Engineer: Which surface of the target, ferredoxin, does this antibody Fv cover?

Target sequence: MSVKLQPNMMQNAYDIKICEDYWAYDNESYYIAHVETVCEKYKISPQLLFETIGECFAYLDDVRCEYCGYVCPLQIPADIPYMRSKDSWCCEVCEHAVWREHNHR

Starting Fv: VH: QVQLVQSGAEVKKPGASVKVSCKASGYDITEKRINWMRQAPGQGLEWMGWISAKKGEEKYADKFQGRVTFTLDTSISTAYMELSRLRSDDTAVYYCARSHFGDYGFYYWGQGTLVTVSS VL: DVVMTQSPLSLPVTLGQPASISCRSSQSLLEHPPRKNLHWYLQKPGQSPQLLINKVSKRASGVPDRFSGSGSGTDFTLKISRVEAEDVGVYYCMQDLYSPYTFGQGTKLEIK

Predicted structure:
């Protein structure tokens, strides 16, 4: 299953390609080497890379909150195999509501 | 309301096997992993592994690999832990447990099953 | 295996006084971004363990707000702001990030 990307409205096609290449990481090579490869391809600093990808919302749509169905947001590519290895996931909003509801029973 | 109810205490001789049951109610047993722990008298907790119907997988702590088997009978909502080639240091209370959500921690616990191994 | 080391192992406390329990992991538990796979349990005498704190700092259902959890990386702390008689038992930290999942040795809290 592929990572889904929702770019910020202000990002141009160049920025979107950077995000796509960053998230195409296979999780089998060293992460730092992957970052260096993307930076070299686009002739950008790591700082600019992380600013660019930070404006793009990356998520899994095949991992859903077990209560509300919200998609699973990703922060780093290592999140992909980690979240897919789990039987279930619960988003932060539902997690807070579930604990609050039980505390007031 | 989620509840895990375990089978009763057992007394076994060294070399035998024991099969502890954990009956789930209040949810579909296939929704969450069932984890197994044990606690020797006066000692701390030890994780033995889990079984996942959803993934069709089992995970065993290396210490128990080859001696423990987890199974599920979903038709009666029951998980089983079988430990073979019992030794006196397998004397412990055995627990099943599951998370509340997201496979984080163990919120629901069975009442425990004392297994005593003595000659 | 990740070793979870608790301190102190025995904790006599006067009623109404604060208590603090430390849990240290042999490997960092907060790989980026935070995975928060550190939990606290209380086992009261004669009972099954019960979850107190989930994911470092979230109180489980029914747990009073005098219990709090904190920490990151390798160092985690459970605090009880005012110890009550019902808090007697053995406290365990547990990590479920790395297989095998591992518990601390336990901290026995007693009223002196």
């Amino acid at each position: 299953m592929s990572v889904k990307l929702q770019p910020n409205m202000m990002q141009n096609a160049y920025d979107i390609k950077i995000c796509e290449d960053y998230w195409a990481y296979d999780n089998e090579s060293y992460y730092i080497a992957h970052v260096e490869t993307v930076c070299e391809k686009y002739k950008i600093s790591p700082q600019l890379l992380f600013e660019t990808i930070g404006e793009c919302f990356a998520y899994l749509d095949d991992v859903r909150c077990e209560y509300c169905g919200y998609v699973c947001p990703l922060q780093i590519p290592a999140d992909i195999p980690y979240m897919r290895s789990k039987d279930s996931w619960c988003c932060e909003v539902c997690e807070h509501a579930v604990w609050r509801e039980h505390n007031h029973r | 309301q989620v509840q895990l109810v375990q089978s009763g205490a057992e007394v076994k001789k060294p070399g035998a096997s024991v099969k502890v049951s954990c009956k789930a109610s209040g949810y579909d047993i296939t929704e969450k992993r069932i984890n197994w722990m044990r606690q020797a008298p006066g000692q701390g907790l030890e994780w033995m592994g889990w079984i996942s119907a959803k993934k069709g997988e089992e995970k065993y702590a290396d210490k128990f690999q080859g001696r423990v088997t987890f199974t599920l009978d979903t038709s009666i909502s029951t998980a089983y832990m079988e430990l073979s080639r019992l030794r006196s240091d397998d004397t412990a209370v055995y627990y099943c447990a599951r998370s509340h959500f997201g496979d984080y921690g163990f919120y629901y616990w069975g009442q425990g099953t004392l297994v005593t191994v003595s000659s | 295996d990740v070793v979870m080391t608790q301190s102190p192992l025995s904790l006599p406390v006067t009623l109404g006084q604060p208590a603090s329990i430390s849990c240290r992991s042999s490997q960092s538990l907060l790989e980026h971004p935070p995975r928060k796979n550190l939990h606290w349990y209380l086992q009261k005498p004669g009972q099954s363990p019960q979850l107190l704190i989930n994911k470092v700092s979230k109180r489980a259902s029914g747990v009073p707000d005098r219990f709090s959890g904190s920490g990151s990386g390798t160092d985690f702390t459970l605090k009880i702001s005012r110890v009550e008689a019902e808090d007697v038992g053995v406290y365990y930290c547990m990590q479920d990030l790395y297989s095998p999942y591992t518990f601390g040795q336990g901290t026995k809290l007693e009223i002196k």

Analyst: It covers a helical stretch around D79 and Y82, the loop from K86 to C90 with nearby E66, and a helix bearing E95, V98 and W99. These structures and the binding effects that follow may be plausible, but all are predictions, not measurements. Binder residues carry H: or L: for the heavy or light chain, target residues have no prefix, and numbering is sequential along each chain.

Engineer: With the starting design as the current lead, does H:K32Y + H:K54Y reduce affinity?

Analyst: Yes, predicted affinity falls sharply. H:K32 forms a salt bridge with E66 and a hydrogen bond to S88, while H:K54 bonds to the D87 backbone. The mutant cannot be placed reliably. Losing two positive charges beside acidic residues may be the cause, though neither change is isolated.

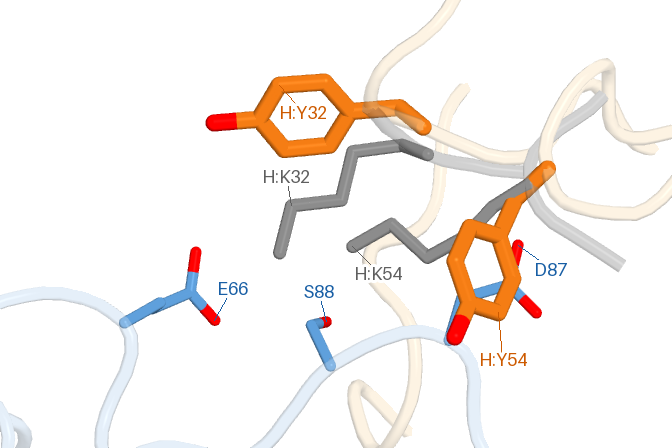
H:K32Y + H:K54Y is laid onto the earlier pose, with old side chains gray, new ones orange, and target residues E66, D87 and S88 blue. Throughout, dashed lines are the polar contacts of just the one model drawn; a bond that most other predictions lack is treated as absent in the text.

Engineer: How does H:D103L alter the way the binder recognises the target?

Analyst: Recognition is predicted to worsen. Despite lying near the like charge of D87, the aspartate hydrogen-bonds to that residue's backbone and rests against K86. The mutant's pose is uncertain, but a leucine side chain cannot make that bond, which may outweigh any relief from repulsion.

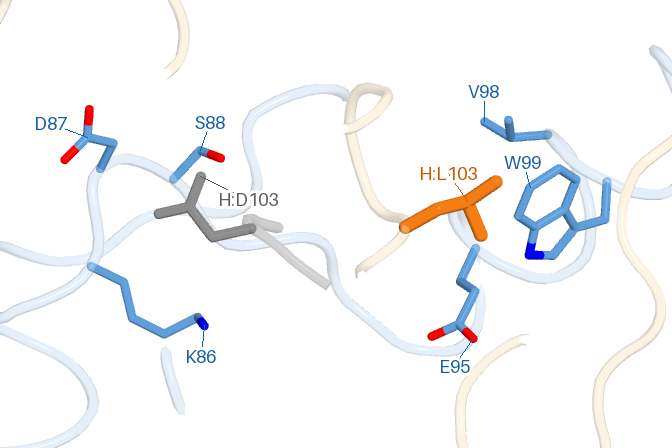
H:D103L is overlaid on the earlier pose beside K86, D87, S88 and E95.

Engineer: What does H:S52N + L:A60D do to the strength of the complex?

Analyst: It greatly weakens the modelled complex. H:S52 hydrogen-bonds to D87 and L:A60 lies against W99, and no dependable arrangement emerges once they are replaced. Asparagine may fit poorly, or aspartate may bring a charge too close to the tryptophan ring.

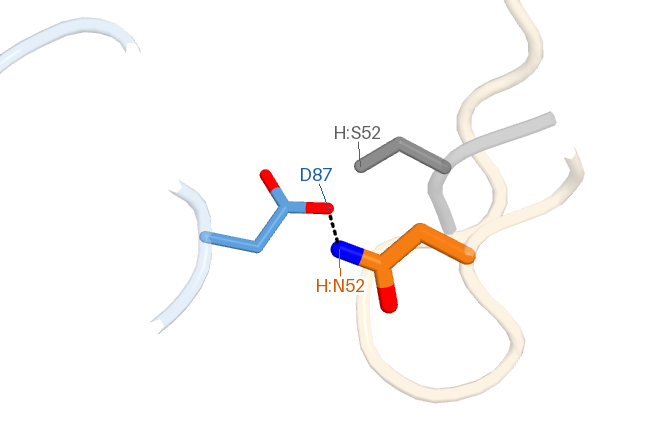
H:S52N is shown with target residue D87.

Engineer: Does H:K55H reduce affinity?

Analyst: No, predicted affinity seems steady. Lysine bonds to the R84 backbone and touches D87, whereas histidine bonds to the backbones of S85 and K86. One set of backbone contacts appears to substitute for another, and the current lead stays.

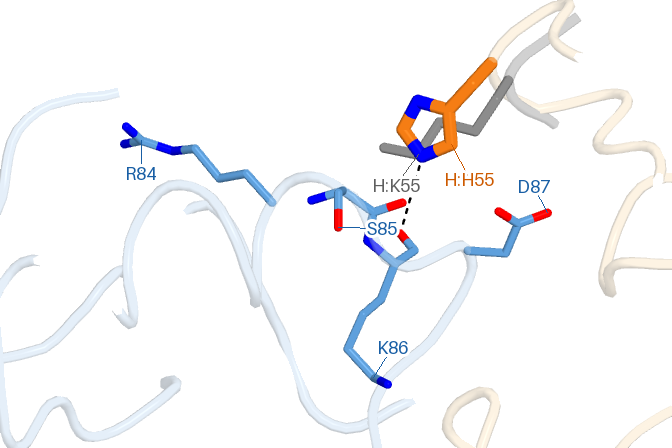
H:K55H appears beside R84, S85, K86 and D87.

Engineer: How does H:R33I + L:R59T alter recognition?

Analyst: Computed recognition is far worse. H:R33 pairs with the charge of D87 and bonds to the S85 backbone, while L:R59 only grazes W99. That makes the heavy-chain change the likelier cause, but the changes come together and the mutant has no trustworthy pose.

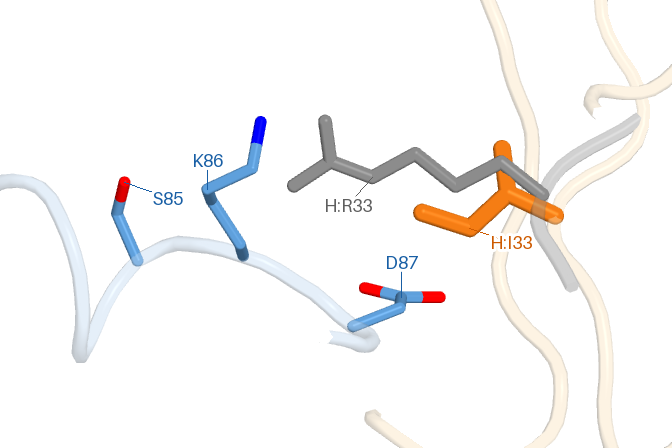
H:R33I is superimposed on the earlier pose near S85, K86 and D87.

Engineer: What does L:R35N do to the strength of the complex?

Analyst: Nothing notable is predicted. This CDR-L1 arginine forms a salt bridge with D79 and leans on Y82, while asparagine makes no lasting contact. The contacts do not explain why the loss costs so little. The current lead keeps arginine.

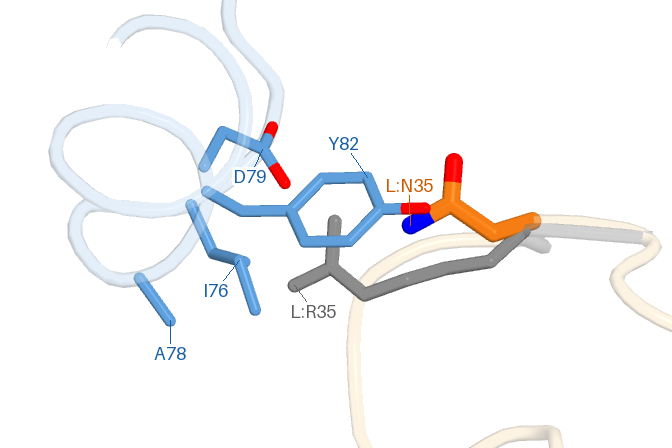
L:R35N is shown with I76, A78, D79 and Y82.

Engineer: Does L:P33R reduce affinity?

Analyst: No, predicted affinity increases. Proline in CDR-L1 touches Q75, I76 and D79. Arginine keeps the first two contacts and forms a salt bridge with D79, a charge pairing that plausibly explains the gain. H:Y104 also gains a hydrogen bond to Y82, and L:H32 meets A78. This mutant becomes the current lead.

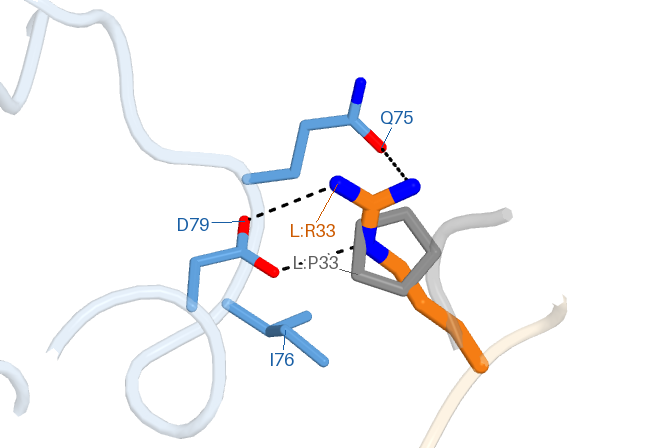
L:P33R is shown near Q75, I76 and D79, with the old binder laid onto the new pose.

Engineer: How does L:N37D alter recognition?

Analyst: Modelled recognition improves. Aspartate keeps the hydrogen bond that asparagine makes to Y82, settles against that residue, and adds a salt bridge with K86. It seems to supply a complementary charge with almost no difference in size. The close approach of H:D103 to the like charge of D87 also disappears. The change is carried forward.

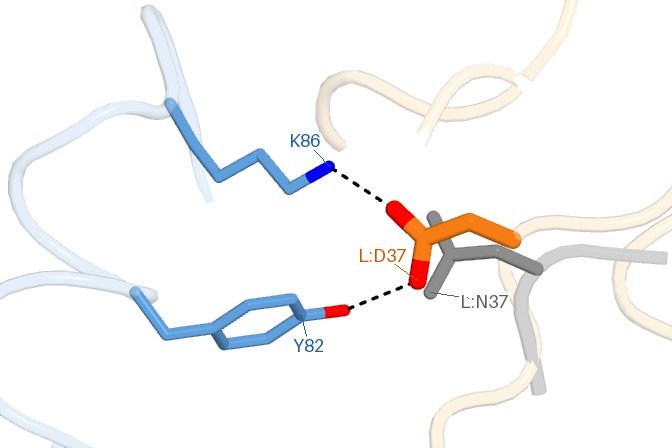
L:N37D appears with Y82 and K86.

Engineer: What does H:K32T + H:D103E do to the strength of the complex?

Analyst: It is expected to weaken it severely. Threonine cannot replace the lysine's salt bridge with E66, and glutamate may be too long to reproduce the aspartate's bond to the D87 backbone. Without a reliable structure for the mutant, either explanation remains open.

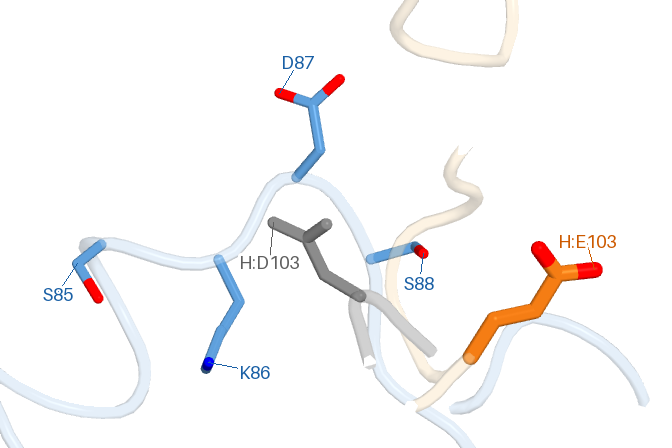
H:D103E is laid onto the earlier pose beside S85, K86, D87 and S88.

Engineer: Does L:H32N + L:D37G reduce affinity?

Analyst: Yes, computed affinity drops steeply. L:H32N trades contact with A78 for Q75, while glycine gives up the aspartate's interactions with Y82 and K86. H:Y104 loses its bond to Y82 too. Given the benefit of L:N37D, removing that aspartate probably matters, although L:H32N may contribute.

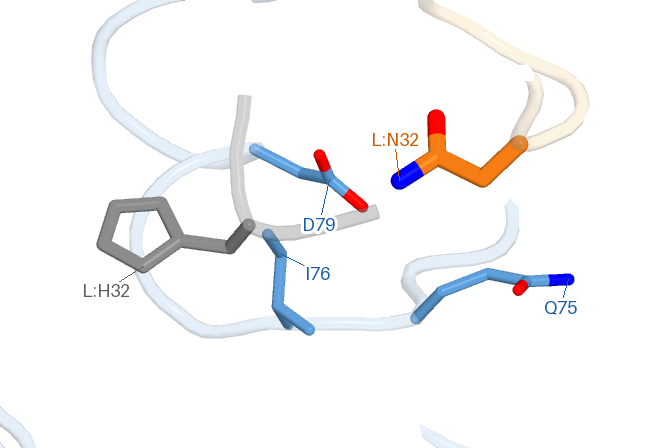
L:H32N is shown near Q75, I76 and D79, with the old binder overlaid on the new pose.

Engineer: How does H:F101A + L:N54Y alter recognition?

Analyst: Recognition is predicted to improve. The CDR-H3 phenylalanine touches Y67, C90, E95, V98 and W99, whereas alanine retains only C90. In the light-chain framework, asparagine simply rests against W99, while tyrosine also hydrogen-bonds to it and reaches E95. L:K58 gains a salt bridge with E95, and L:S61 bonds to the W99 backbone. This mutant alone cannot divide the credit, and both changes enter the current lead.

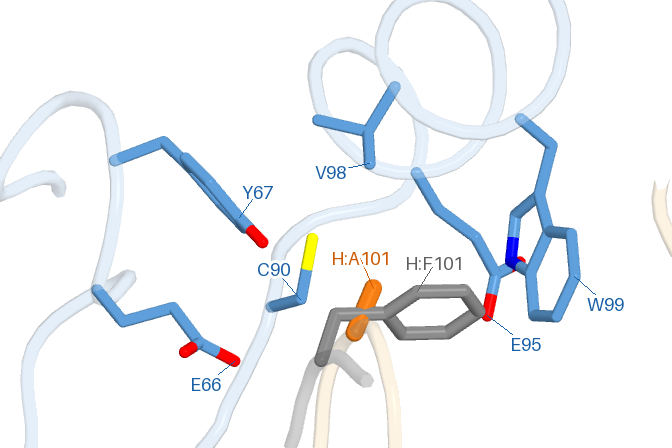
H:F101A is shown among E66, Y67, C90, E95, V98 and W99.

Engineer: What does H:Y108G + L:R35I do to the strength of the complex?

Analyst: The predicted complex is much weaker. Isoleucine keeps contact with Y82 but loses the D79 salt bridge. H:Y108 only brushes the target's H102, and glycine makes no stable contact, yet H:H100 also comes away from V98 and W99. Glycine may loosen CDR-H3, though its effect is not isolated.

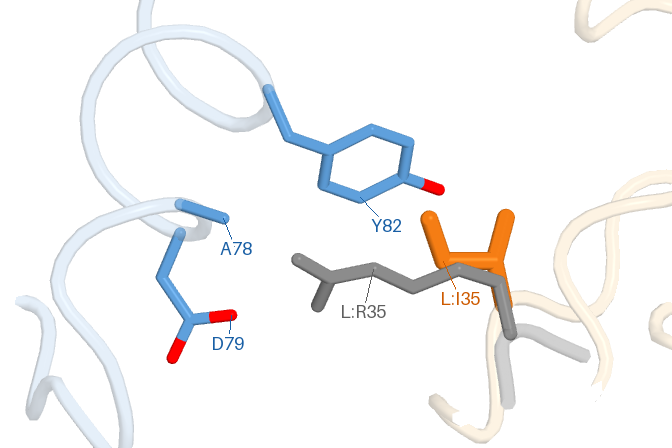
L:R35I appears beside A78, D79 and Y82.

Engineer: Does the reversal L:Y54N reduce affinity?

Analyst: No, modelled affinity holds about level. Asparagine still touches W99, although the tyrosine's hydrogen bond and E95 contact go, along with the L:K58 salt bridge. This suggests that H:F101A supplies much of the earlier gain, perhaps by relieving crowding. The current lead retains tyrosine.

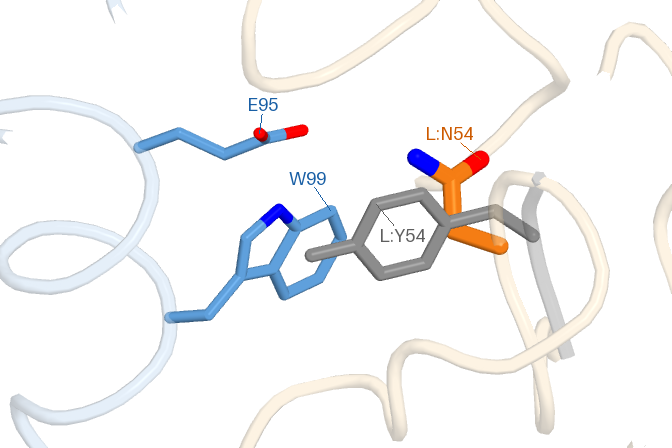
L:Y54N is shown with E95 and W99.

Engineer: How does H:Y107F alter recognition?

Analyst: Predicted recognition is essentially unchanged. Both rings lie against W99, so the hydroxyl seems dispensable. Phenylalanine also reaches the target's H102, while H:R33 loses its salt bridge with D87. The change is not kept.

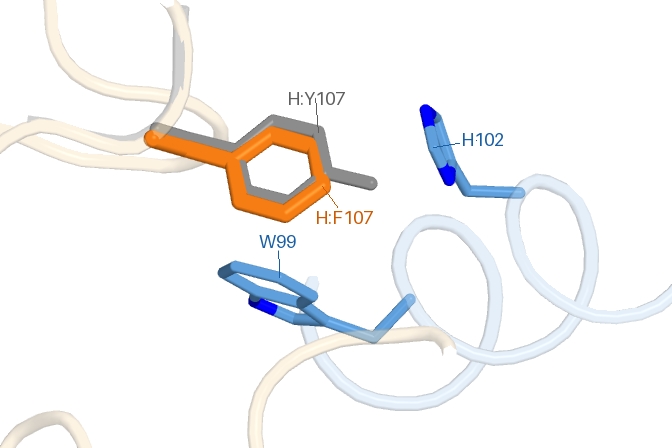
H:Y107F appears with target residues W99 and H102.

Engineer: What does L:R35D + L:L97F do to the strength of the complex?

Analyst: It weakens the computed complex. Phenylalanine in CDR-L3 contacts Y82, as leucine does, but aspartate loses the D79 salt bridge and scarcely reaches Y82. Since neutral L:R35N is tolerated in the starting design, repulsion from D79 is a likelier explanation than the missing bridge alone. The bulkier ring could also contribute.

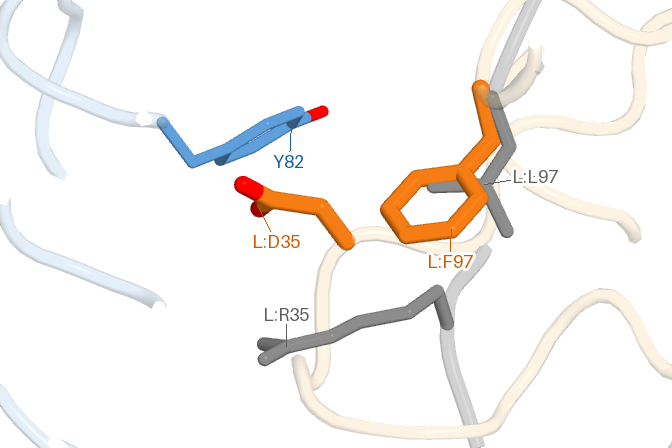
L:R35D + L:L97F is shown around Y82, with the old binder laid onto the new pose.

Engineer: Does H:G102N reduce affinity?

Analyst: Yes, affinity is expected to decrease. This CDR-H3 glycine hydrogen-bonds through its backbone to E66 and S88, and asparagine bonds to E95 instead. A side chain here probably keeps the backbone from approaching those loop residues closely.

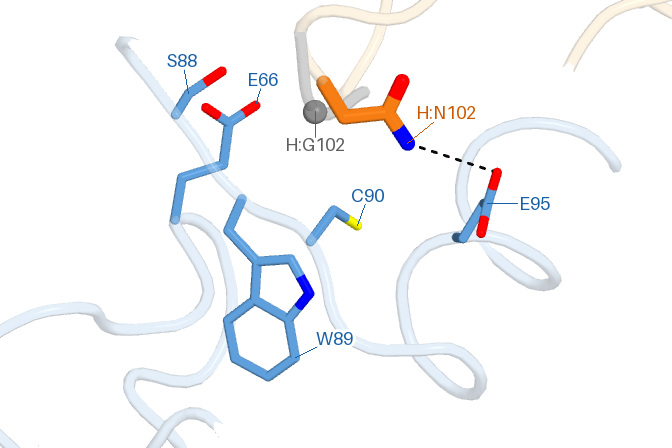
H:G102N is shown among E66, S88, W89, C90 and E95.

Engineer: How does H:G102H alter recognition?

Analyst: Modelled recognition worsens greatly. Histidine lies against C90 and E95 without the glycine's backbone bonds. Some contacts form elsewhere, including a salt bridge from H:K54 to D87, but H:S52 loses D87 and H:H100 loses W99. Both replacements fit the inference that there is little room here, with the larger one costing more.

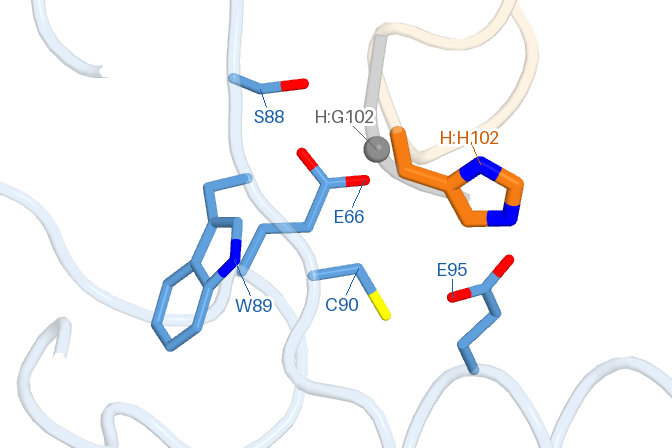
H:G102H appears with E66, S88, W89, C90 and E95.

Engineer: Which design ranks best overall?

Analyst: The one carrying H:F101A + L:P33R + L:N37D + L:N54Y. It is predicted to bind far better than the starting design, with moderate confidence in its interface.

Its sequence is: VH: QVQLVQSGAEVKKPGASVKVSCKASGYDITEKRINWMRQAPGQGLEWMGWISAKKGEEKYADKFQGRVTFTLDTSISTAYMELSRLRSDDTAVYYCARSHAGDYGFYYWGQGTLVTVSS VL: DVVMTQSPLSLPVTLGQPASISCRSSQSLLEHRPRKDLHWYLQKPGQSPQLLIYKVSKRASGVPDRFSGSGSGTDFTLKISRVEAEDVGVYYCMQDLYSPYTFGQGTKLEIK

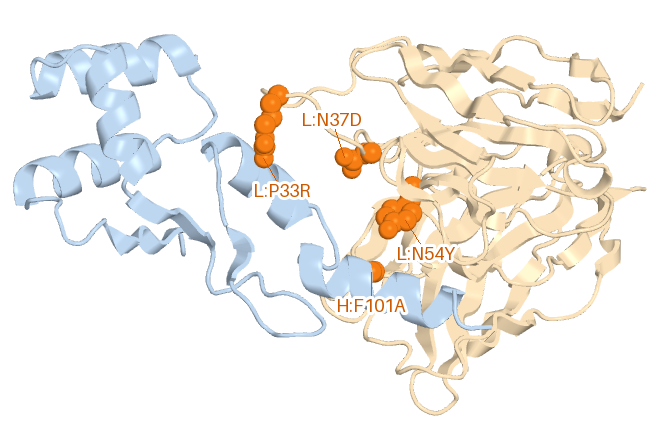
The whole final complex shows the target in pale blue and the binder in pale orange, with side chains that differ from the start as orange spheres.

Engineer: What does this target want from a binder?

Analyst: The predictions favor matched charges: arginine at L:33 for D79, aspartate at L:37 for K86 and Y82, and retention of H:K32 by E66 and H:R33 by D87, although those last two are only changed alongside other residues. Along the target's loop they favor short side chains and hydrogen bonds, with glycine at H:102, aspartate at H:103, and probably serine at H:52 and alanine at H:101. W99 is covered by H:H100, the small L:A60 and an aromatic ring at H:107, where tyrosine and phenylalanine serve alike. There is also latitude at H:55 and L:54.

They disfavor bulk at H:102 and leucine at H:103. Less directly, the paired changes argue against acids facing D79 or W99, and against glycine at H:108 or L:37. More contact is not always better here, and the predictions appear to favor a close backbone fit with well-placed charges.